Designing a minibinder for ferredoxin

Target, ferredoxin: MKIKIIPDKCIACGLCHVHAPEVFDYHDDGIVKFYATDQQQKELPDTSSLRSAVKLCPTGALKILEDI

Starting binder: PSLMDRIISKMEEIVRAADNRDVSGVERHTRELISLFESEDAKREFGYDFTSMMVEQLTNLLRFIRERKYRVAFNSAERFRDYHSENMDRYAQ

Predicted structure:
Amino acid sequence: MKIKIIPDKCIACGLCHVHAPEVFDYHDDGIVKFYATDQQQKELPDTSSLRSAVKLCPTGALKILEDI
Amino acid sequence: PSLMDRIISKMEEIVRAADNRDVSGVERHTRELISLFESEDAKREFGYDFTSMMVEQLTNLLRFIRERKYRVAFNSAERFRDYHSENMDRYAQ
């Protein structure tokens, strides 16, 4: 599963970090990033916790990139 | 004033406090907005799932304040107001 961050849509609510702290971090202004990298796309295990974290994002700043 | 108007007004109070770097004001107004979303009127108008998500976002704003992450908290307050005040009329059931 590949997840893309769209920082311009992020409202700095911090919920993705709360629900998946091993995957998501945030910048000094609260905008979401991947933990330990500044890449905006990352291949990750397809887990229900990650899908829930993406679903909980209120603005769509996190997208699951589906090949199909 | 309608419940929607009260919610939008409270969001503006939070941002005004953040603009003035009034940490206690941000905290107080955020707690008051949480109470509005937890009310039965809000749950009836917007639904449990939406109001719970709003409460979770605002509760995390208070966590940023408690942890002294004020730049995050102030930015979060402004972006919360900007996004949701533009979209509040779409949330009513």
């Amino acid at each position: 599963m590949k997840i893309k961050i769209i920082p311009d849509k992020c409202i700095a609510c911090g919920l993705c970090h709360v629900h998946a702290p091993e995957v998501f971090d945030y910048h000094d202004d609260g905008i979401v990033k991947f933990y330990a990298t500044d890449q905006q796309q990352k291949e990750l295990p397809d887990t229900s916790s990650l899908r829930s974290a993406v679903k909980l994002c209120p603005t769509g700043a996190l997208k699951i990139l589906e090949d199909i | 004033p309608s419940l929607m108007d009260r919610i939008i007004s409270k969001m503006e109070e939070i941002v005004r406090a953040a603009d003035n770097r009034d940490v206690s004001g941000v905290e107080r107004h955020t707690r008051e907005l949480i109470s509005l979303f937890e009310s039965e009127d809000a749950k009836r108008e917007f639904g449990y799932d939406f109001t719970s998500m709003m409460v979770e976002q605002l509760t995390n704003l208070l966590r940023f304040i408690r942890e002294r992450k004020y730049r995050v908290a102030f930015n979060s307050a402004e972006r919360f107001r900007d996004y949701h005040s533009e979209n509040m009329d779409r949330y009513a059931q």

All structures and effects described here come from a predictive model, not from measurement, and real binding may differ.

Problem. The first candidate makes the swaps D49N, Q57F, E67M and Y70K in the starting binder, our initial parent sequence. Of these residues, only Q57 holds the target, resting against its C13, L15 and P58. Do the swaps strengthen or weaken the predicted complex?

Solution. They weaken it greatly in the prediction, and the parent stays. The binder can no longer be placed reliably on the target. A rigid ring may fit poorly at 57, but any of the swaps could be responsible.

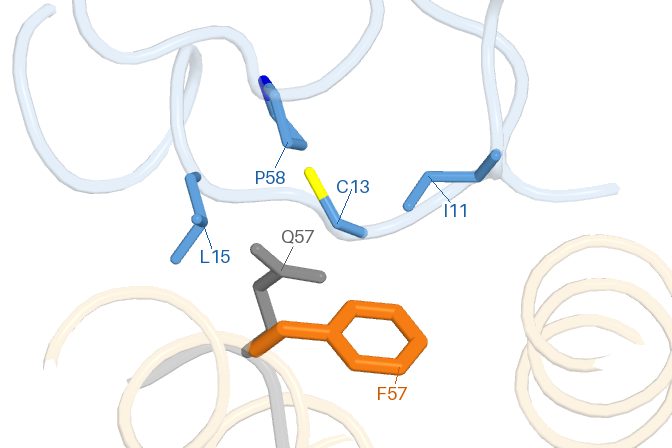
Q57F near target I11, C13, L15 and P58, with the old side chain gray, the new one orange and the target's residues blue. Throughout, dashed lines are the polar contacts of just the one model drawn; the discussion ignores those that don't recur across predictions.

Problem. The next candidate carries S9A, Y48R, F64W and V72A. Binder F64 leans on target Y26, and V72 on Y26 and G30, while S9 and Y48 make no lasting contact. What do these swaps do to predicted binding?

Solution. They enhance predicted binding, and all four enter the parent sequence. W64 spreads across target A12, C13, G14, Y26 and G30 and hydrogen-bonds to Y26, while A72 forms a backbone hydrogen bond with target D28. Tryptophan offers a broader ring and an NH donor, and alanine may make room for it, though this candidate cannot apportion the credit.

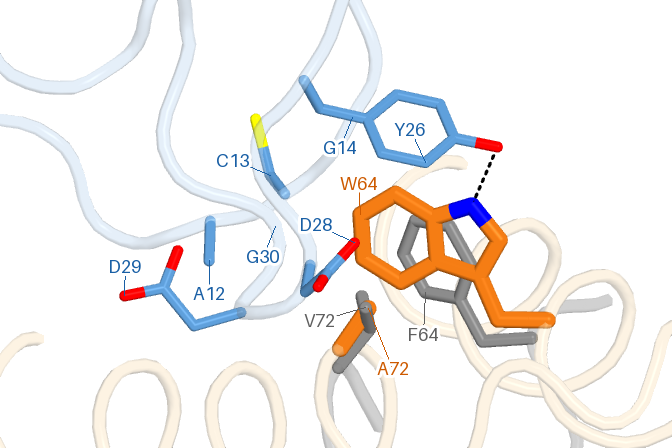
F64W and V72A with target A12, C13, G14, Y26, D28 and G30.

Problem. I7L and S24D change the binder's first and second helices, at positions with no regular target contact. Are they bad news for predicted binding?

Solution. No, good news: predicted binding rises, and both swaps are kept. Neither new residue engages the target, so contacts do not explain the gain.

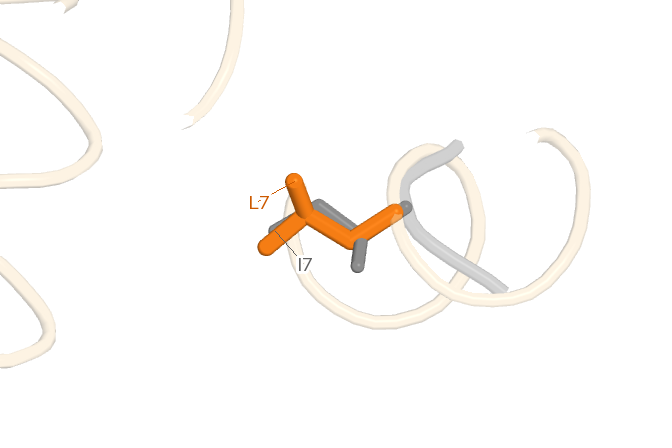
I7L, with no target residue close enough to show.

Problem. Binder Q57, in the fourth helix, now lies against target C13 and L15. Is Q57M a predicted upgrade over the parent sequence?

Solution. No, it is a sideways move in the prediction and is not kept. Methionine also reaches target P58 and suits these nonpolar neighbours, but the added contact brings no clear benefit.

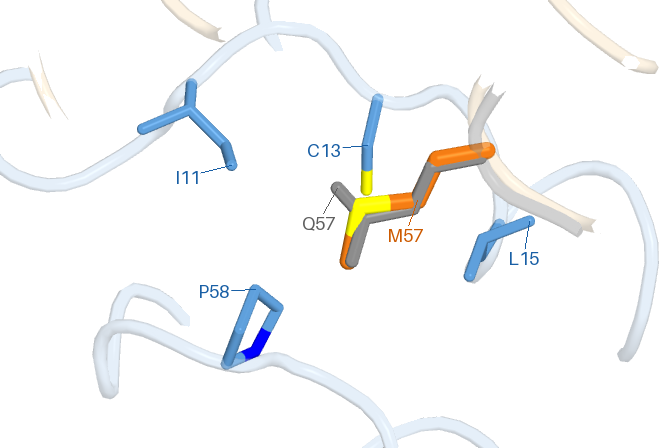
Q57M beside target I11, C13, L15 and P58.

Problem. This candidate combines E56D, E67Y, R71M and A72R. Binder E56 touches target L15 and hydrogen-bonds to H19, E67 grazes Y26, R71 rests on D28, and A72 bonds to the D28 backbone. Is it expected to bind worse than the parent sequence?

Solution. Yes, its predicted binding is worse, so it is dropped. The shorter D56 loses H19, and M71 only skims target D28 and D29. R72 adds hydrogen bonds to the backbone of target Y26 and H27, but binder W64 and K69 lose theirs to Y26. The long arginine may disturb its neighbours.

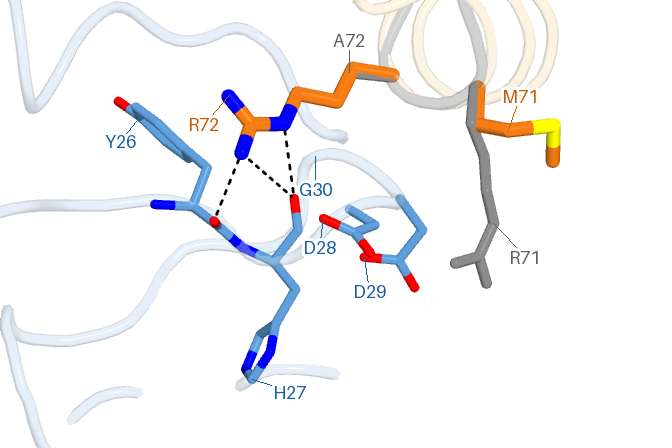
A72R and R71M along target Y26, H27, D28, D29 and G30.

Problem. Y83P and H84L sit in the binder's fifth helix. Y83 covers target I11 and T59 and hydrogen-bonds to the P58 backbone, while H84 brushes I11. Do the swaps strengthen or weaken the predicted complex?

Solution. They sharply weaken the modelled complex and are discarded. P83 retains only T59, L84 has no lasting contact, and binder W64 loses its bond to target Y26. Proline removes the aromatic ring and tends to break helices, making it the likelier cause.

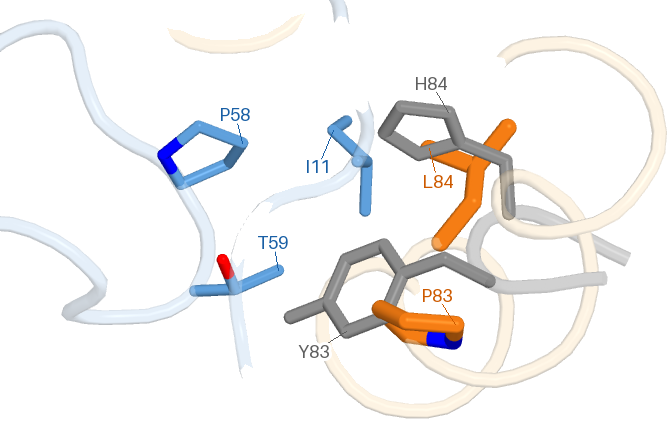
Y83P and H84L near target I11, P58 and T59.

Problem. Now take N60I and W64L. Binder N60 hydrogen-bonds to the backbone of target C13, and W64 contacts A12, G14, Y26 and G30, with a hydrogen bond to Y26. What happens to predicted binding?

Solution. Predicted binding is impaired, and the parent stands. I60 nestles against target C13, G14, L15 and V18, but L64 hardly reaches Y26. Neither side chain can hydrogen-bond, and the new nonpolar contact apparently cannot repay the losses.

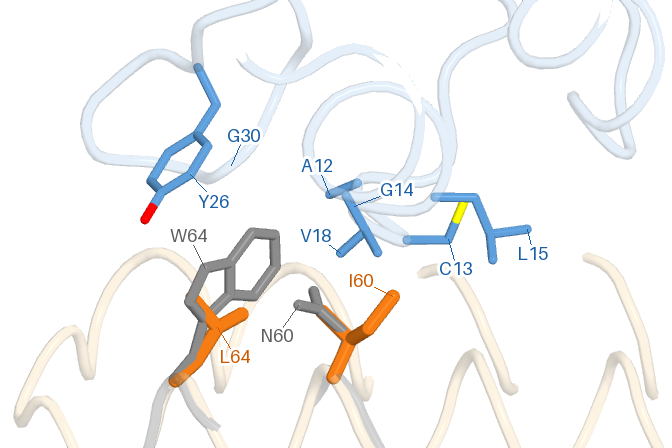
N60I and W64L with target A12, C13, G14, L15, V18, Y26 and G30.

Problem. A candidate brings M53H, E56P, R63Y and R71I. Binder M53 lightly touches target L56 and P58, and R63 skims H17, V18 and Y26. E56 holds target L15 and H19, and R71 meets D28. Is this bad news for predicted binding?

Solution. Yes, predicted binding suffers badly, and nothing is kept. H53 settles against target P58, but P56 loses H19, Y63 loses touch, and I71 shifts to D29. Proline may distort the fourth helix, where Q57 and W64 also lose contacts, though its effect is not isolated.

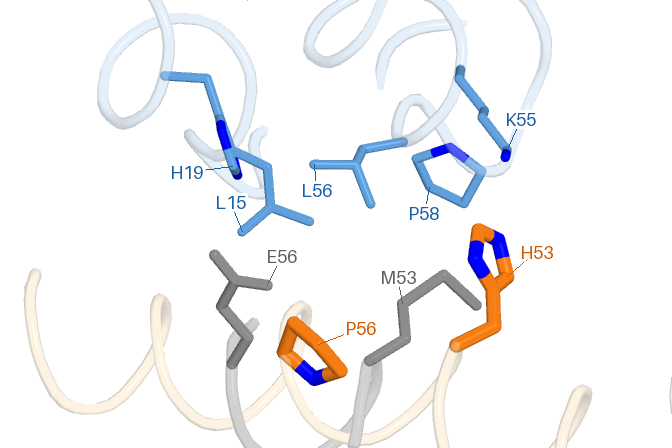
E56P and M53H near target L15, H19, L56 and P58.

Problem. R71M, S76N, R79K and H84R all alter the fifth helix. Binder R71 meets target D28, and H84 grazes I11. S76 hydrogen-bonds to the target backbone at A12, and R79 does so at C10 while lying against I11 and I31. Is this a predicted upgrade?

Solution. No, it is a large predicted downgrade and is set aside. K79 keeps only I11, N76 bonds to the I11 backbone instead, and binder W64 leaves target Y26. Lysine lacks arginine's reach and flat, donor-rich tip, which may be part of the cost.

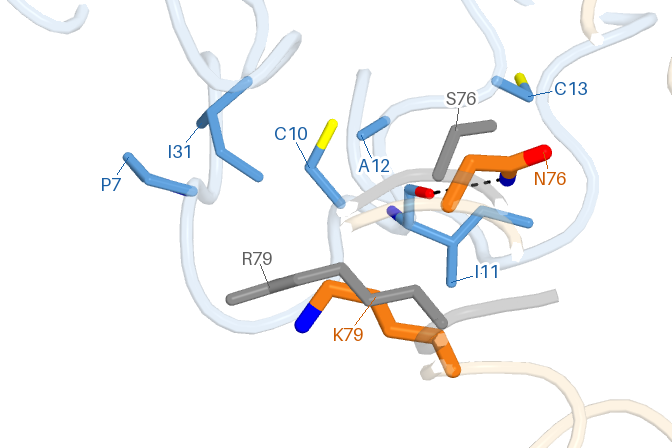
R79K and S76N beside target C10, I11, A12 and I31.

Problem. This candidate joins L36M, E45A, D49E and Q57M. Only binder Q57 has regular target partners, C13 and L15. Is it expected to bind worse than the parent sequence?

Solution. No, it is predicted to bind better, and all four swaps carry forward. M57 again adds target P58, while the others remain out of contact. Since Q57M alone made little difference, the gain probably involves the other swaps or the combination, in a way the contacts do not reveal.

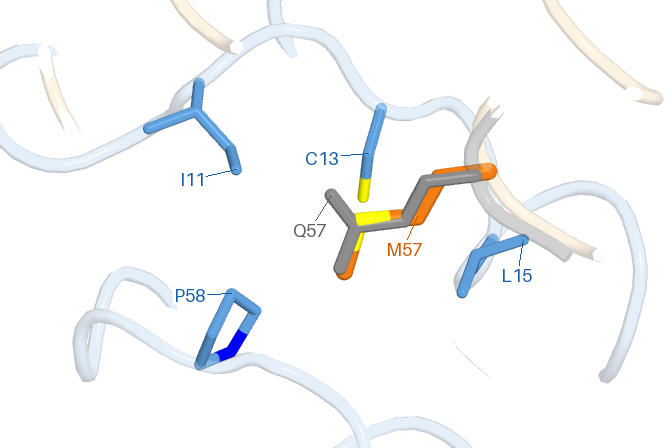
Q57M with target I11, C13, L15 and P58.

Problem. Consider E56D, E67A, N75H and F80L. Binder E56 holds target L15 and H19, and N75 hydrogen-bonds to the D29 backbone. E67 and F80 just brush target Y26 and I11, respectively. Do the swaps strengthen or weaken the predicted complex?

Solution. They weaken it severely in the model, so the parent remains. H75 preserves the backbone bond and adds target I31, but D56 again misses H19, and binder W64 and K69 lose their bonds to target Y26. These lost polar links plausibly outweigh the addition.

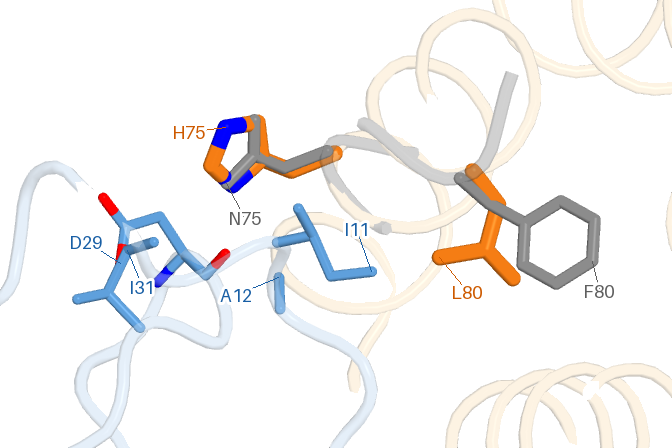
N75H and F80L near target I11, A12, D29 and I31.

Problem. W64F restores the starting residue. Binder W64 spans target A12, G14, Y26 and G30 and hydrogen-bonds to Y26. What does this swap do to predicted binding?

Solution. It impairs predicted binding, so tryptophan stays. F64 touches only Y26 and forms no hydrogen bond. This lone swap shows that the model prefers tryptophan here, probably for both its breadth and its ring NH.

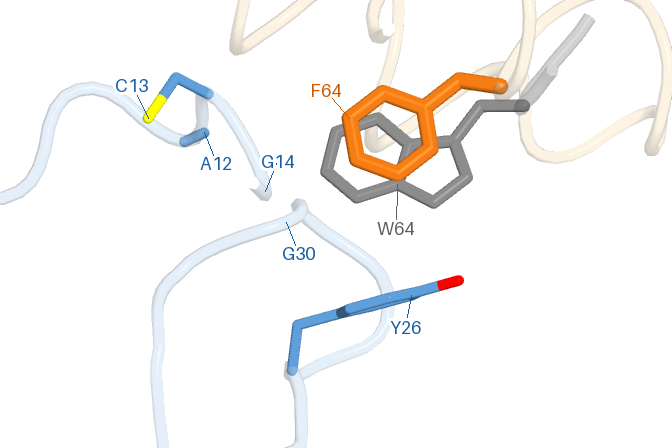
W64F among target A12, C13, G14, Y26 and G30.

Problem. N60K replaces the binder asparagine that hydrogen-bonds to the backbone of target C13. Is that bad news for predicted binding?

Solution. Yes, predicted binding suffers, and N60 is retained. Lysine lies along target G14 and V18 but gives up the bond, as isoleucine did. A short amide seems better placed to meet this backbone.

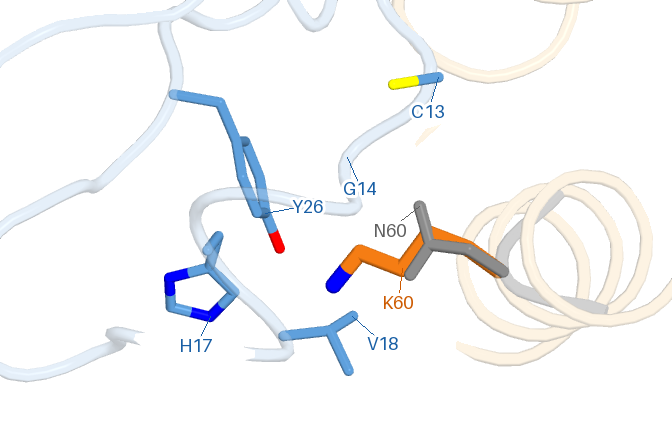
N60K near target C13, G14, H17, V18 and Y26.

Problem. The next swaps are E56Q, R63W, E67M and K69Y. Binder E56 holds target L15 and H19, and loop residue K69 hydrogen-bonds to Y26. R63 and E67 graze target Y26, with R63 also skimming H17 and V18. Is this a predicted upgrade?

Solution. No, it is a steep predicted downgrade and goes no further. Q56 keeps only faint contact. W63 and Y69 both press on target Y26, yet its hydrogen bonds to binder positions 64 and 69 disappear. The added rings may crowd W64.

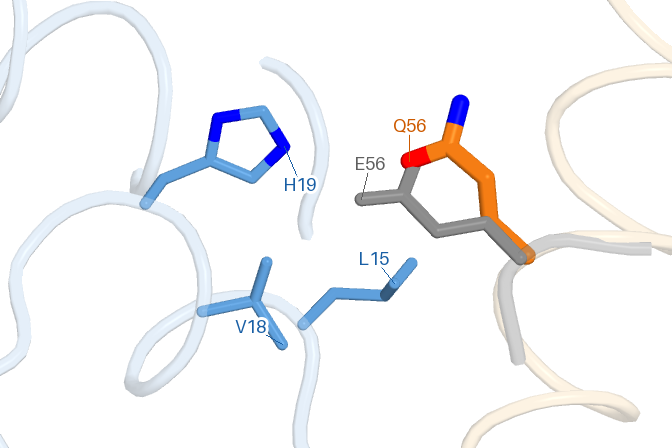
E56Q beside target L15, V18 and H19.

Problem. H84A trims a binder histidine that only brushes target I11. Is this variant expected to bind worse than the parent sequence?

Solution. No, the predictions are comparable, and the parent is unchanged. A84 leaves the target, and binder N75 and R79 shed some packing, at little apparent cost. Histidine seems dispensable here, which supports suspecting proline in the Y83P and H84L pair.

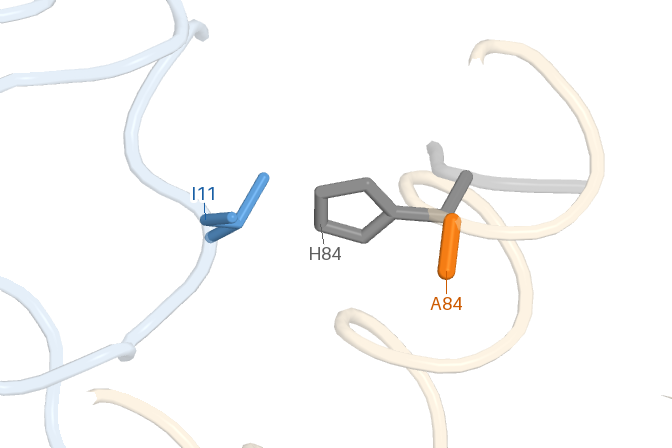
H84A near target I11.

Problem. A candidate pairs E56Q with N75G. Binder E56 touches target L15 and hydrogen-bonds to H19, while N75 rests on D29 and bonds to its backbone. Does the pair strengthen or weaken the predicted complex?

Solution. It weakens the modelled complex and is not adopted. Q56 keeps the H19 bond but loses L15, G75 loses the target altogether, and binder R79 no longer bonds to target C10. Glycine may also loosen the helix, although either swap could contribute.

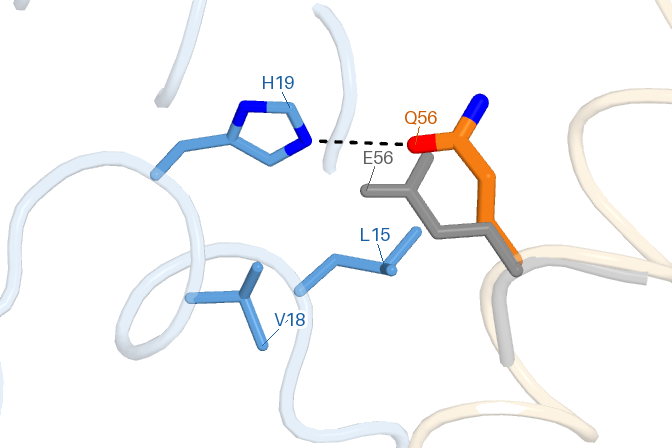
E56Q with target L15, V18 and H19.

Problem. M57Y and R71Y each introduce a tyrosine. Binder M57 sits against target C13, L15 and P58, and R71 against D28 and D29. What do they do to predicted binding?

Solution. They impair predicted binding heavily, and neither is kept. Y57 retains only C13. Y71 keeps its partners but offers these acidic residues no positive charge. Both changes could matter, and the result echoes the earlier candidate with a ring at 57.

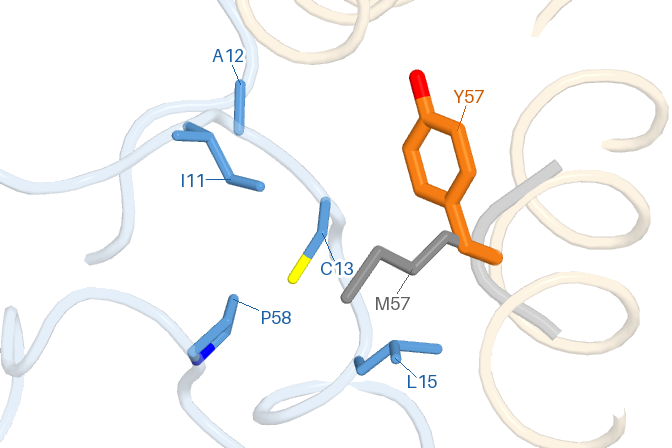
M57Y near target I11, A12, C13, L15 and P58.

Problem. Here E56Q comes with R79D. Binder E56 holds target L15 and H19, while R79 hydrogen-bonds to the C10 backbone and contacts I11 and I31. Is this bad news for predicted binding?

Solution. Yes, predicted binding falls a long way, and the parent stays. Q56 makes only slight contact, and D79 keeps just I11. Aspartate is short and cannot donate a hydrogen bond to a backbone carbonyl, which likely explains part of the drop.

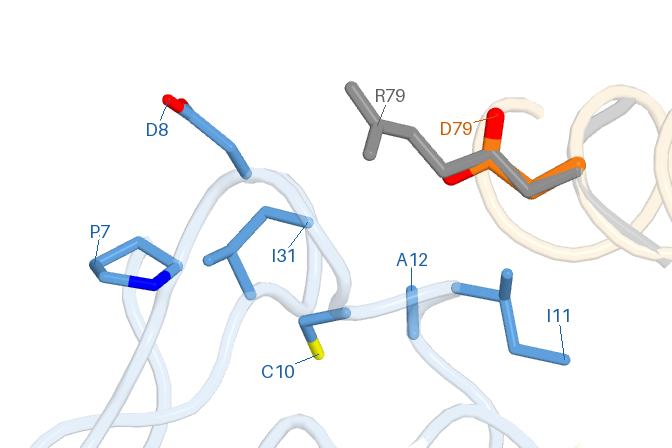
R79D beside target D8, C10, I11, A12 and I31.

Problem. M54S changes a residue in the binder's fourth helix that has no lasting target contact. Is it a predicted upgrade over the parent sequence?

Solution. Yes, it is a predicted upgrade and is kept. S54 does not engage the target either, and binder A72 loses its packing against target D29, so the contacts leave this gain unexplained.

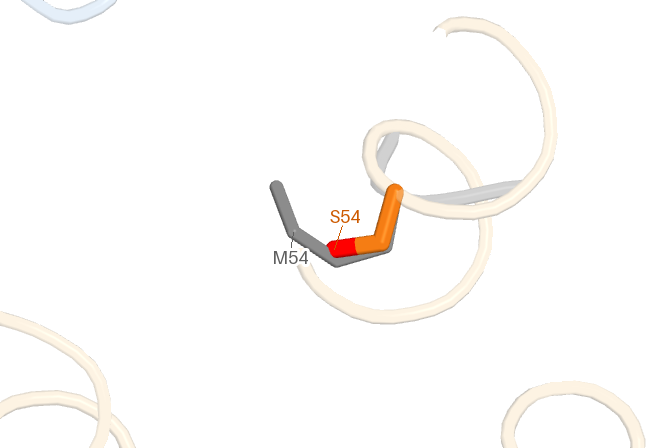
M54S, with no target residue near enough to show.

This last candidate is the best overall. It has a confidently modelled interface and is predicted to bind far better than the starting binder. It carries I7L, S9A, S24D, L36M, E45A, Y48R, D49E, M54S, Q57M, F64W and V72A.

Final binder: PSLMDRLIAKMEEIVRAADNRDVDGVERHTRELISMFESEDAKRAFGREFTSMSVEMLTNLLRWIRERKYRAAFNSAERFRDYHSENMDRYAQ

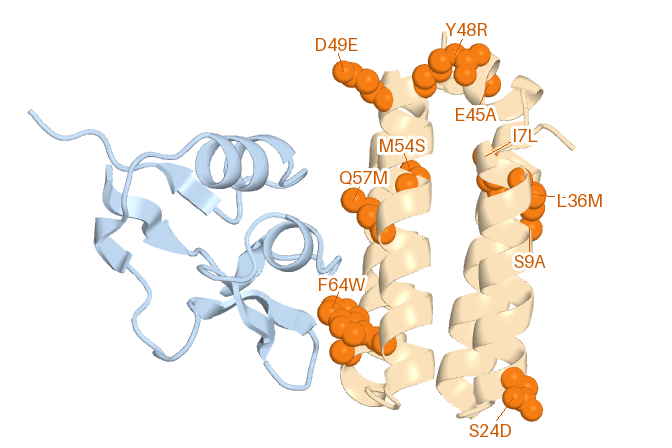
The whole final complex, with the target pale blue, the binder pale orange and side chains that differ from the start as orange spheres.

For this target, the predictions favor an interface carried by the binder's fourth and fifth helices. The clearest preferences, each tested by a lone swap, are tryptophan at 64, covering target A12, G14, Y26 and G30 and bonding to Y26, and asparagine at 60, bonding to the C13 backbone.

Other preferences rest mostly on combined swaps and are less certain. Binder E56 reaches target H19, a flexible methionine or glutamine at 57 fits against C13 and L15, and K69 bonds to Y26. Positively charged R71 forms a salt bridge with target D28 in the final model, next to a small A72. The polar side chains of binder N75, S76 and R79 meet the target backbone at D29, A12 and C10, respectively, and the aromatic Y83 covers target I11, P58 and T59.

The predictions argue against proline or glycine in these helices, rings at 57, extra bulk around W64, shorter side chains at 56 or 79, and trading hydrogen bonds for more nonpolar contact. They also favor exploring positions outside the interface, where swaps such as M54S improve predicted binding without touching the target.